Side-chain replacements in an antibody Fv against a DUF721 domain-containing protein

Target, from Acidobacteriota (possibly one domain of the protein): MPAALMELLRTTPLSVGKVGFAWRAVVGPAIERATSVKLEGDMLIVETTSPQWANEIRRSSATILMRLESFLGKDVVKSITVRRHHR

Starting Fv: VH: EVKLLESGPGLVQPSQTLSLTCTVSGFSLTYYEVSWVRQPPGKGLEWIAAIDYDGDKYYNSALKSRLSINRDTSKSQVFLKMNSLQTEDTAIYFCTRIGFGPLGGYWGPGTMVTVSS VL: DIQMTQSPPSLSASLGDKVTITCQASQDLYEILAWYQQKPGKAPRQLIRYASELALGTPSRFSGSGSGRDFSFSISNVASEDIASYYCLQHVDLYTFGAGTKLEIK

The predicted pose of the binder on its target:
């Protein structure tokens, strides 16, 4: 991600689209395809149908939060909750 | 810039305990998991242990009884101990961030450990 | 424990060839498998993550595919700098490397 694009994203208003873009930029297309995300307050809710993907995301939570801060700024996302979407 | 650097004794005798240190820079151990991977001469890669950002420890099941991984986050260091060394433990030992995120894994250059009388 | 079966153990190719390496897992990995390159005397380098996603700096002539238990890695237009050993890595349940494939150029 070019530094100039990251700075532009950091300074734009928060939106559903910005959160989704940041998610894909941080986790990459494979995880994005396997998940859906929603920011509720300062908690990012991540849903997936796979326990393997859920474990992968939970194990990486500190790294993901640190990278999201670079895109979205301080105090926007403070926690990640991974939920399995039951079928 | 992310860097990892292994240090160790080089030559050790059978039955002794191996002590290795991985010194990291460019990232905090409170955000990233660090693993140890070894490679006997002319052979493949074998993952042996990890310590995650919460300090939880994971070991290769075949080696678990001989291994201990620890860290000091304030010094940016990860430590590996392996008891009861045998000649089969001769290998290059790497520390690595098999981590998550867009920048992919980072590896140290490795340190050779020879177990010989 | 998850076992990984990688084949072939060695491979000889001419410059410009396409080569393919496979890994089979004893359990469903979904797409949680990576491919590594290790040149002689160097540390491994990740080329592909999540079965098909190129890591930063990986040339586009490298590719990966598969899901579940069966995975493939290919190099199109093999070049002399591709002389290396290649390893798959599952990271669903801890870590298991495949036994490796040594690529040589004729």
């Amino acid at each position: 991600m070019p530094a100039a694009l990251m700075e532009l994203l950091r300074t734009t208003p928060l939106s559903v689209g910005k959160v989704g873009f940041a998610w894909r930029a941080v986790v990459g297309p494979a995880i994005e395809r396997a998940t859906s995300v929603k920011l509720e307050g300062d908690m990012l809710i991540v849903e997936t149908t796979s326990p393997q993907w859920a474990n992968e995301i939970r194990r990486s939570s500190a790294t993901i939060l640190m990278r999201l801060e670079s895109f979205l700024g301080k105090d926007v996302v403070k926690s990640i909750t991974v939920r399995r979407h039951h079928r | 810039e992310v860097k990892l650097l292994e240090s160790g004794p080089g030559l050790v005798q059978p039955s002794q305990t191996l002590s290795l240190t991985c010194t990291v820079s460019g990232f905090s151990l409170t955000y990233y998991e660090v693993s140890w991977v070894r490679q006997p001469p002319g052979k493949g890669l074998e993952w042996i242990a990890a310590i995650d950002y919460d300090g939880d420890k994971y070991y290769n099941s075949a080696l678990k009884s001989r291994l201990s991984i620890n860290r000091d986050t304030s010094k940016s260091q990860v430590f590996l101990k392996m008891n009861s060394l045998q000649t089969e433990d001769t290998a290059i030992y790497f520390c690595t961030r098999i981590g998550f995120g867009p920048l992919g894994g980072y590896w140290g250059p490795g340190t050779m450990v020879t177990v010989s009388s | 424990d998850i076992q990984m079966t990688q084949s072939p153990p060695s491979l000889s190719a001419s410059l410009g060839d396409k080569v393919t390496i496979t890994c089979q897992a004893s359990q469903d990995l979904y797409e949680i498998l990576a491919w590594y390159q290790q040149k002689p005397g160097k540390a491994p380098r990740q080329l592909i993550r999540y079965a098909s996603e190129l890591a930063l700096g990986t040339p586009s002539r490298f590719s990966g595919s598969g899901s579940g238990r069966d995975f493939s890695f290919s190099i199109s237009n093999v070049a002399s700098e591709d002389i290396a050993s290649y390893y798959c890595l599952q990271h669903v349940d801890l870590y298991t490397f495949g036994a490796g494939t040594k690529l040589e150029i004729k």

The site was mostly helical. In the starting model, VL covered the target's Pro29 to Arg33 and Ser50 to Glu56, while VH lay along Arg58 to Met66 and reached Val27 and Ile31. Binder residues are marked VH or VL, unmarked residues are the target's, and numbering is sequential along each chain. Every structure and effect on binding was computed, not measured. Each trial was compared with the working design, the best up to that point.

Trial 1. In the VH Tyr58Met/VL Tyr50Lys variant, the predicted interaction was greatly weakened, and no reliable pose emerged. VH Tyr58 had made no stable contact, whereas VL Tyr50 had packed against Ala30, Ile31, Trp53 and Glu56 and hydrogen-bonded to Glu56. Lysine could pair with that acid but lacks a broad ring to cover its neighbours, so the VL replacement was the likelier cause. The starting Fv remained the working design.

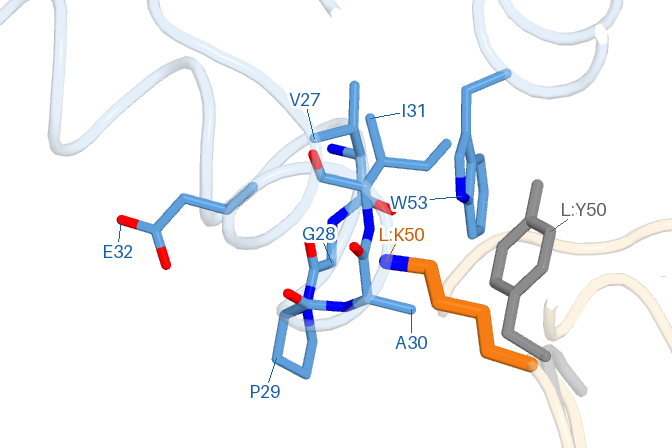
VL Tyr50Lys laid onto the earlier pose near Ala30, Ile31 and Trp53, with the old side chain gray, the new one orange and target residues blue. Dashes in these pictures mark polar contacts in a single prediction; the discussion ignores those that don't recur across predictions.

Trial 2. Once VH Tyr31Lys/VL Ile32Asp was introduced, the modelled interaction weakened sharply, leaving no dependable placement. VH Tyr31 had rested on Ala62 and Met66, its backbone hydrogen-bonded to Thr63, and VL Ile32 had sat against Gln52, Trp53 and Glu56. Both replacements put charge where nonpolar surface had been, and the aspartate may also have repelled Glu56. Neither was kept.

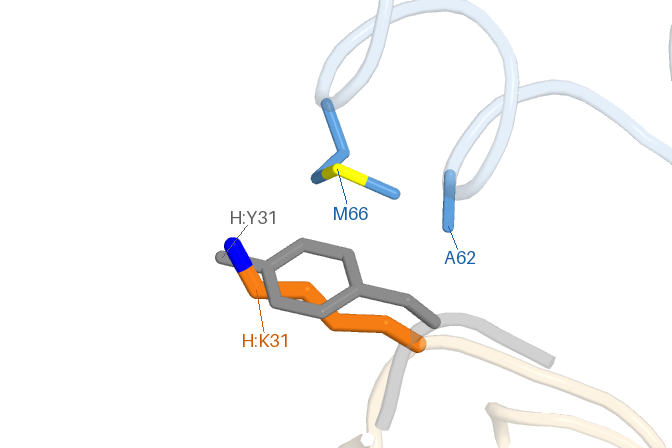
VH Tyr31Lys laid onto the earlier pose beside Ala62 and Met66.

Trial 3. The VH Phe100Leu/VL Ile32Tyr variant was set against the working design, and its predicted binding was far inferior, with the pose uncertain. VH Phe100, in CDR-H3, had lain against Val27, Ile31, Ser60 and Ile64. Both new side chains were still largely hydrophobic, which suggested that shape mattered: leucine might underfill that patch, or tyrosine crowd Trp53. The pair was dropped.

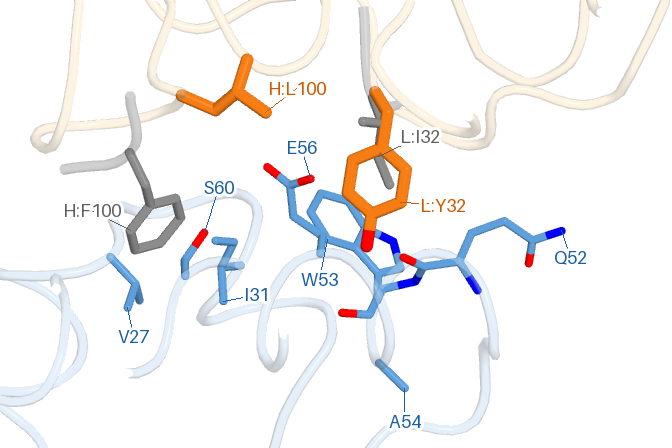
VH Phe100Leu/VL Ile32Tyr laid onto the earlier pose among Val27, Ile31, Trp53 and Glu56.

Trial 4. The VH Tyr31Lys/VL Glu31Asp variant was predicted to associate much less readily than the working design, and could not be placed with confidence. VL Glu31 had formed a salt bridge with Arg33 and leaned on Trp53; aspartate keeps the charge but has less reach. The VH lysine, shared with trial 2, again removed the ring beside Met66, though it was not tested alone. The variant was discarded.

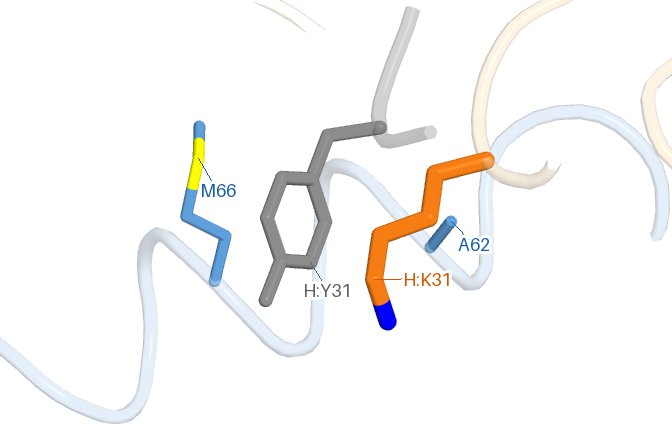
VH Tyr31Lys with Ala62 and Met66.

Trial 5. When VH Tyr32His/VL Tyr50Leu was introduced, computed binding was severely weakened, and no convincing complex formed. VH Tyr32 had packed against Thr63 and Met66, and histidine offered a smaller, more polar ring. Leucine at VL 50 stayed hydrophobic but could supply neither an aromatic face for Trp53 nor a hydroxyl for Glu56. Both tyrosines were retained.

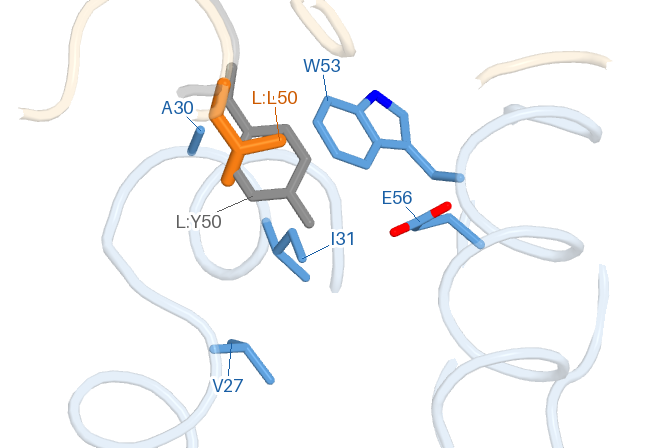
VL Tyr50Leu among Ala30, Ile31, Trp53 and Glu56.

Trial 6. In the VH Tyr32Pro/VL Tyr50Gly variant, the predicted interaction was much weaker, again without a trustworthy pose. Glycine removed the whole side chain that had spanned Ala30, Ile31, Trp53 and Glu56. Proline took the ring away from Thr63 and Met66 and may also have distorted CDR-H1. The working design stood.

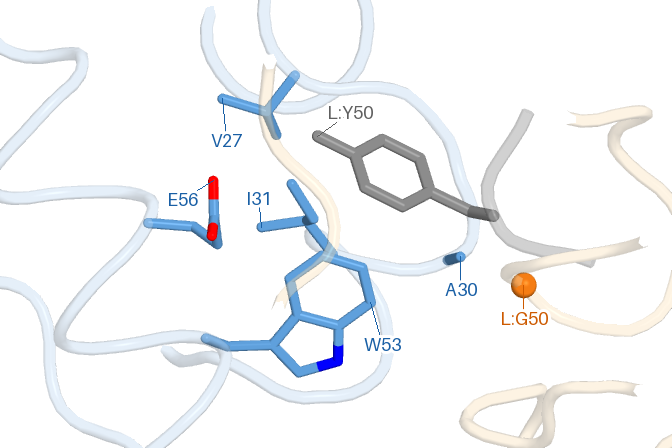
VL Tyr50Gly near Ala30, Ile31, Trp53 and Glu56.

Trial 7. Once VH Phe100Asp/VL Ile32Asp was introduced, the modelled interaction deteriorated badly, and the pose was unresolved. In the earlier arrangement, one carboxylate would have faced Val27, Ile31 and Ile64, and the other Trp53 and Glu56. Burying acids without a compensating positive charge is costly, which plausibly explained the loss. Neither was carried forward.

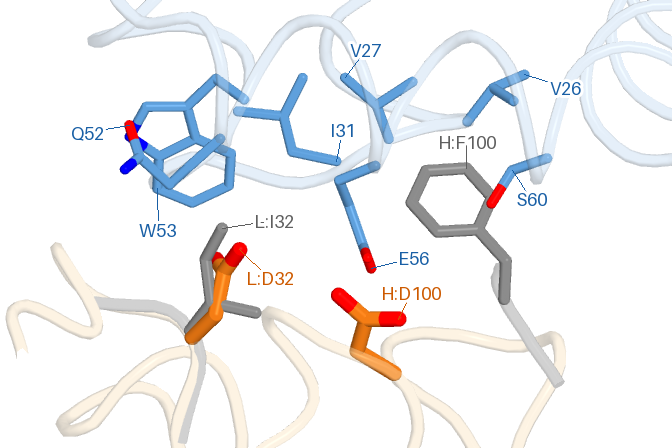
VH Phe100Asp/VL Ile32Asp laid onto the earlier pose among Val27, Ile31, Trp53 and Glu56.

Trial 8. Set against the working design, the VL Tyr30Leu/VL Glu53Thr variant was about equal in predicted binding. The leucine kept the tyrosine's packing on Gln52 and Trp53 but lost Ser50, and the threonine only grazed Pro29, where the glutamate had packed. The backbone of VL Asp28 gained a hydrogen bond to Gln52. Both positions appeared tolerant, but with no advantage the pair was not adopted.

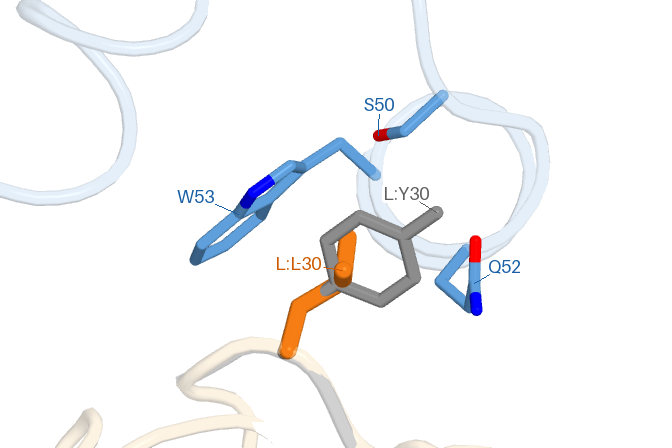
VL Tyr30Leu with Ser50, Gln52 and Trp53.

Trial 9. The VH Tyr31Phe/VH Tyr32Asn variant was predicted to associate about as readily as the working design. The phenylalanine still lay on Ala62, but the Met66 contact and the backbone hydrogen bond to Thr63 disappeared, and the asparagine made no lasting contact. VL Tyr95 picked up packing on Arg59, perhaps in compensation. VH Tyr32 thus seemed dispensable, pointing to VL Tyr50 in trials 5 and 6. The working design was unchanged.

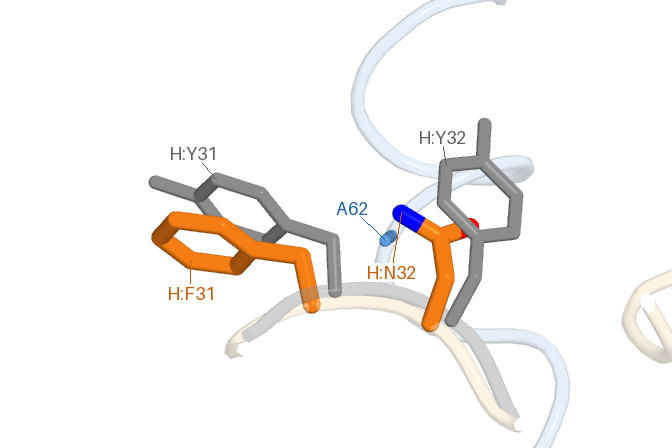
VH Tyr31Phe/VH Tyr32Asn near Ala62, with the old binder laid onto the new pose.

Trial 10. When VL Asp28Gly/VL Ile32Thr was introduced, predicted binding fell steeply, and no pose could be relied on. VL Asp28 had only brushed Gln52. Threonine is branched like isoleucine but smaller and more polar, so it probably covered Gln52, Trp53 and Glu56 less well, although glycine could also have loosened CDR-L1. The pair was set aside.

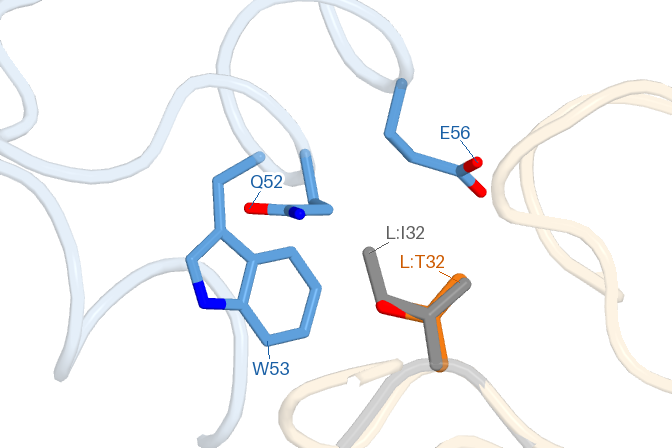
VL Ile32Thr with Gln52, Trp53 and Glu56.

Trial 11. In the VH Gly99Arg/VL Val92Asp variant, the predicted interaction was strengthened. Where glycine had made no regular contact, the arginine formed a salt bridge with Glu56 and packed along Arg59, despite their like charges. The aspartate kept valine's packing on Gln52 and added a hydrogen bond from its backbone to Asn55. Elsewhere, VH Tyr53 hydrogen-bonded to Ser61, VH Tyr58 met Arg59 and the VL Asp28 backbone bonded to Gln52, while VH Phe100 lost Ile31 and VL Glu31 lost its bridge to Arg33. The new ion pair was a plausible contributor, but neither replacement was isolated. This variant became the working design.

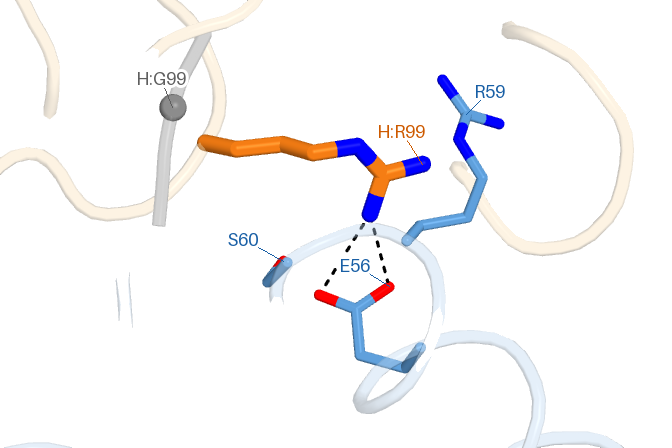
VH Gly99Arg with Glu56, Arg59 and Ser60.

Trial 12. Once VH Arg99Thr/VL Tyr50Gly was introduced, the computed interaction weakened drastically, with no credible placement. Threonine could not reproduce the new salt bridge, and glycine removed both the tyrosine's packing and its hydrogen bond. Glu56 was thus deprived of partners on both chains, a likely part of the loss. Arginine and tyrosine stayed.

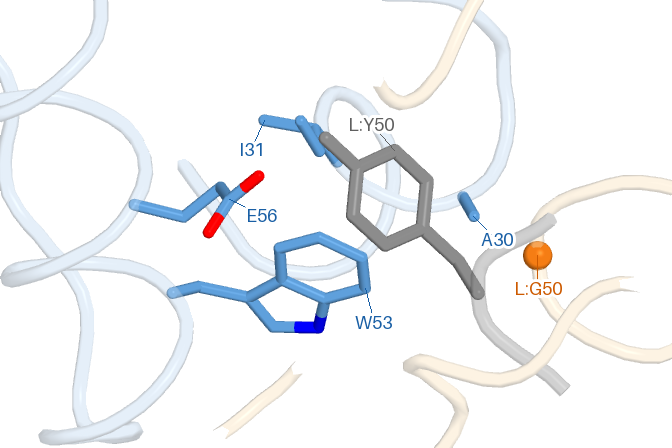
VL Tyr50Gly beside Ala30, Ile31, Trp53 and Glu56.

Trial 13. Against the working design, the VH Asp54Lys/VL Ile32Asp variant was far inferior in predicted binding and had no well-defined pose. VH Asp54 had made no persistent contact, so suspicion fell mainly on the acid placed beside Trp53 and Glu56, as in trials 2 and 7. An effect of the charge reversal in CDR-H2 could not be excluded. Neither replacement was kept.

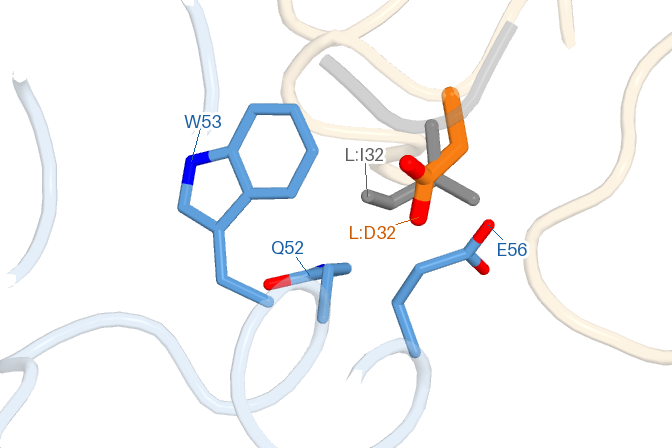
VL Ile32Asp with Gln52, Trp53 and Glu56.

Trial 14. The VH Phe100Glu/VL Ile32Asp variant was predicted to associate far less readily than the working design, and it adopted a different pose. VH Phe100 had been packing on Val27, Thr63 and Ile64, whereas the glutamate lay against Thr81 and Arg83. The aspartate left Gln52, Trp53 and Glu56 for a salt bridge with Arg84. The acids apparently suited this basic stretch better than the original site, but the new contacts did not make up the loss. The variant was discarded.

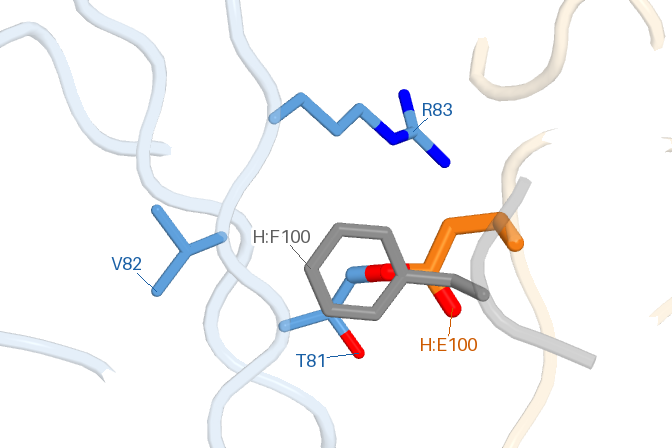
VH Phe100Glu near Thr81, Val82 and Arg83, with the old binder laid onto the new pose.

Trial 15. When VH Phe100Leu/VL Tyr50Lys was introduced, modelled binding was greatly weakened, and the pose was indeterminate. The aromatic rings against Val27 and Ile64 and against Ala30 and Trp53 were removed together. VH Arg99 was still present, but its charge apparently could not substitute for that packing. The working design stood.

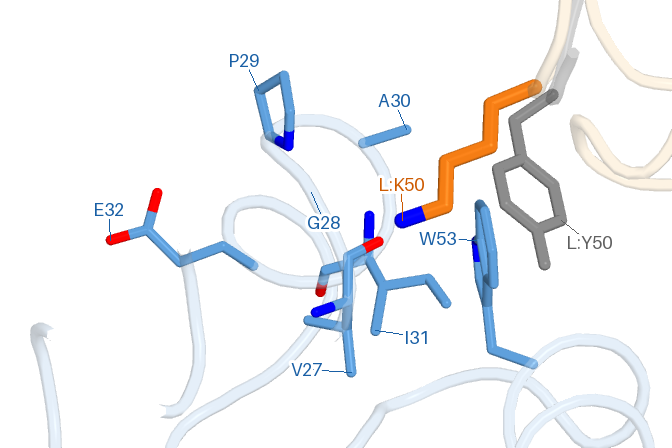
VL Tyr50Lys laid onto the earlier pose near Ala30, Ile31 and Trp53.

Trial 16. In the VL Tyr30Asp/VL Tyr95Leu variant, the predicted interaction was strengthened. VL Tyr30 had been packing on Ser50 and Gln52; the aspartate hydrogen-bonded to Ser50 and Trp53 and packed on Gln52 and Trp53. VL Tyr95 had only skimmed Arg59, and the leucine made no consistent contact. The VL Glu31 bridge to Arg33 returned, while the VH Tyr53 bond to Ser61 was lost. A carboxylate can accept hydrogen bonds from a serine hydroxyl and an indole NH, which leucine in trial 8 could not, although the aspartate's share of the gain was not isolated. Both replacements were kept.

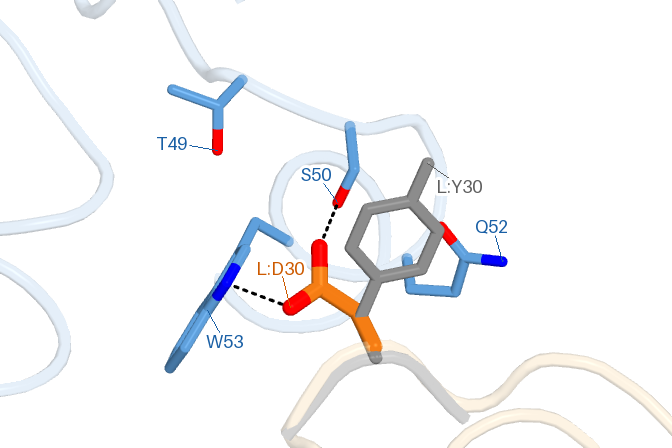
VL Tyr30Asp with Thr49, Ser50, Gln52 and Trp53.

The best design overall carried VH Gly99Arg and VL Tyr30Asp/Val92Asp/Tyr95Leu. Its predicted binding was far better than that of the starting Fv, and its interface was modelled with confidence.

Final Fv: VH: EVKLLESGPGLVQPSQTLSLTCTVSGFSLTYYEVSWVRQPPGKGLEWIAAIDYDGDKYYNSALKSRLSINRDTSKSQVFLKMNSLQTEDTAIYFCTRIRFGPLGGYWGPGTMVTVSS VL: DIQMTQSPPSLSASLGDKVTITCQASQDLDEILAWYQQKPGKAPRQLIRYASELALGTPSRFSGSGSGRDFSFSISNVASEDIASYYCLQHDDLLTFGAGTKLEIK

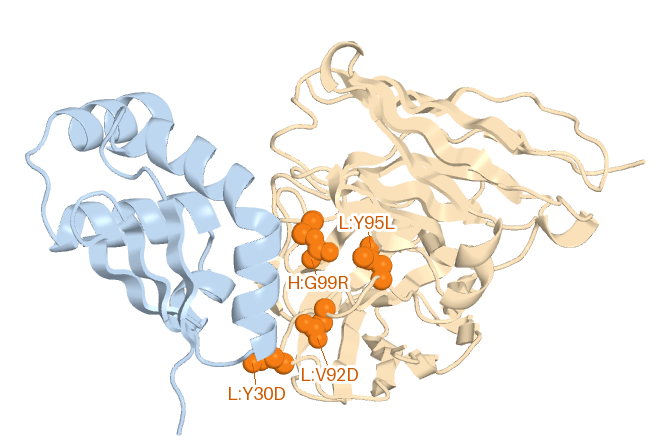
The final complex, with the target pale blue, the binder pale orange and side chains differing from the start as orange spheres.

For this target, the predictions favored a close-fitting hydrophobic core: phenylalanine at VH 100 against Val26, Val27, Ile31 and Ile64, tyrosine at VL 50 between Ala30 and Trp53, and isoleucine at VL 32 against Gln52 and Trp53. Every variant altering one of these fared far worse, though always with a second replacement present.

Around that core, they favored matched polar partners. Glu56 took a salt bridge from VH Arg99 and hydrogen bonds from VL Tyr50 and VL His91. Arg59 paired with VH Glu33 and was flanked by VH Tyr53 and VH Tyr58, and Arg33 paired with VL Glu31. Aspartate suited VL 30, beside Ser50 and Trp53, and was accommodated at VL 92, near Gln52 and Asn55. VH 32 and VL 53 appeared more forgiving, and VH 31 accepted either tyrosine or phenylalanine. The predictions argued against lysine at VH 31, loss of the rings at VH 100 or VL 50, a bulkier or more polar residue at VL 32, and acids at VH 100 or VL 32.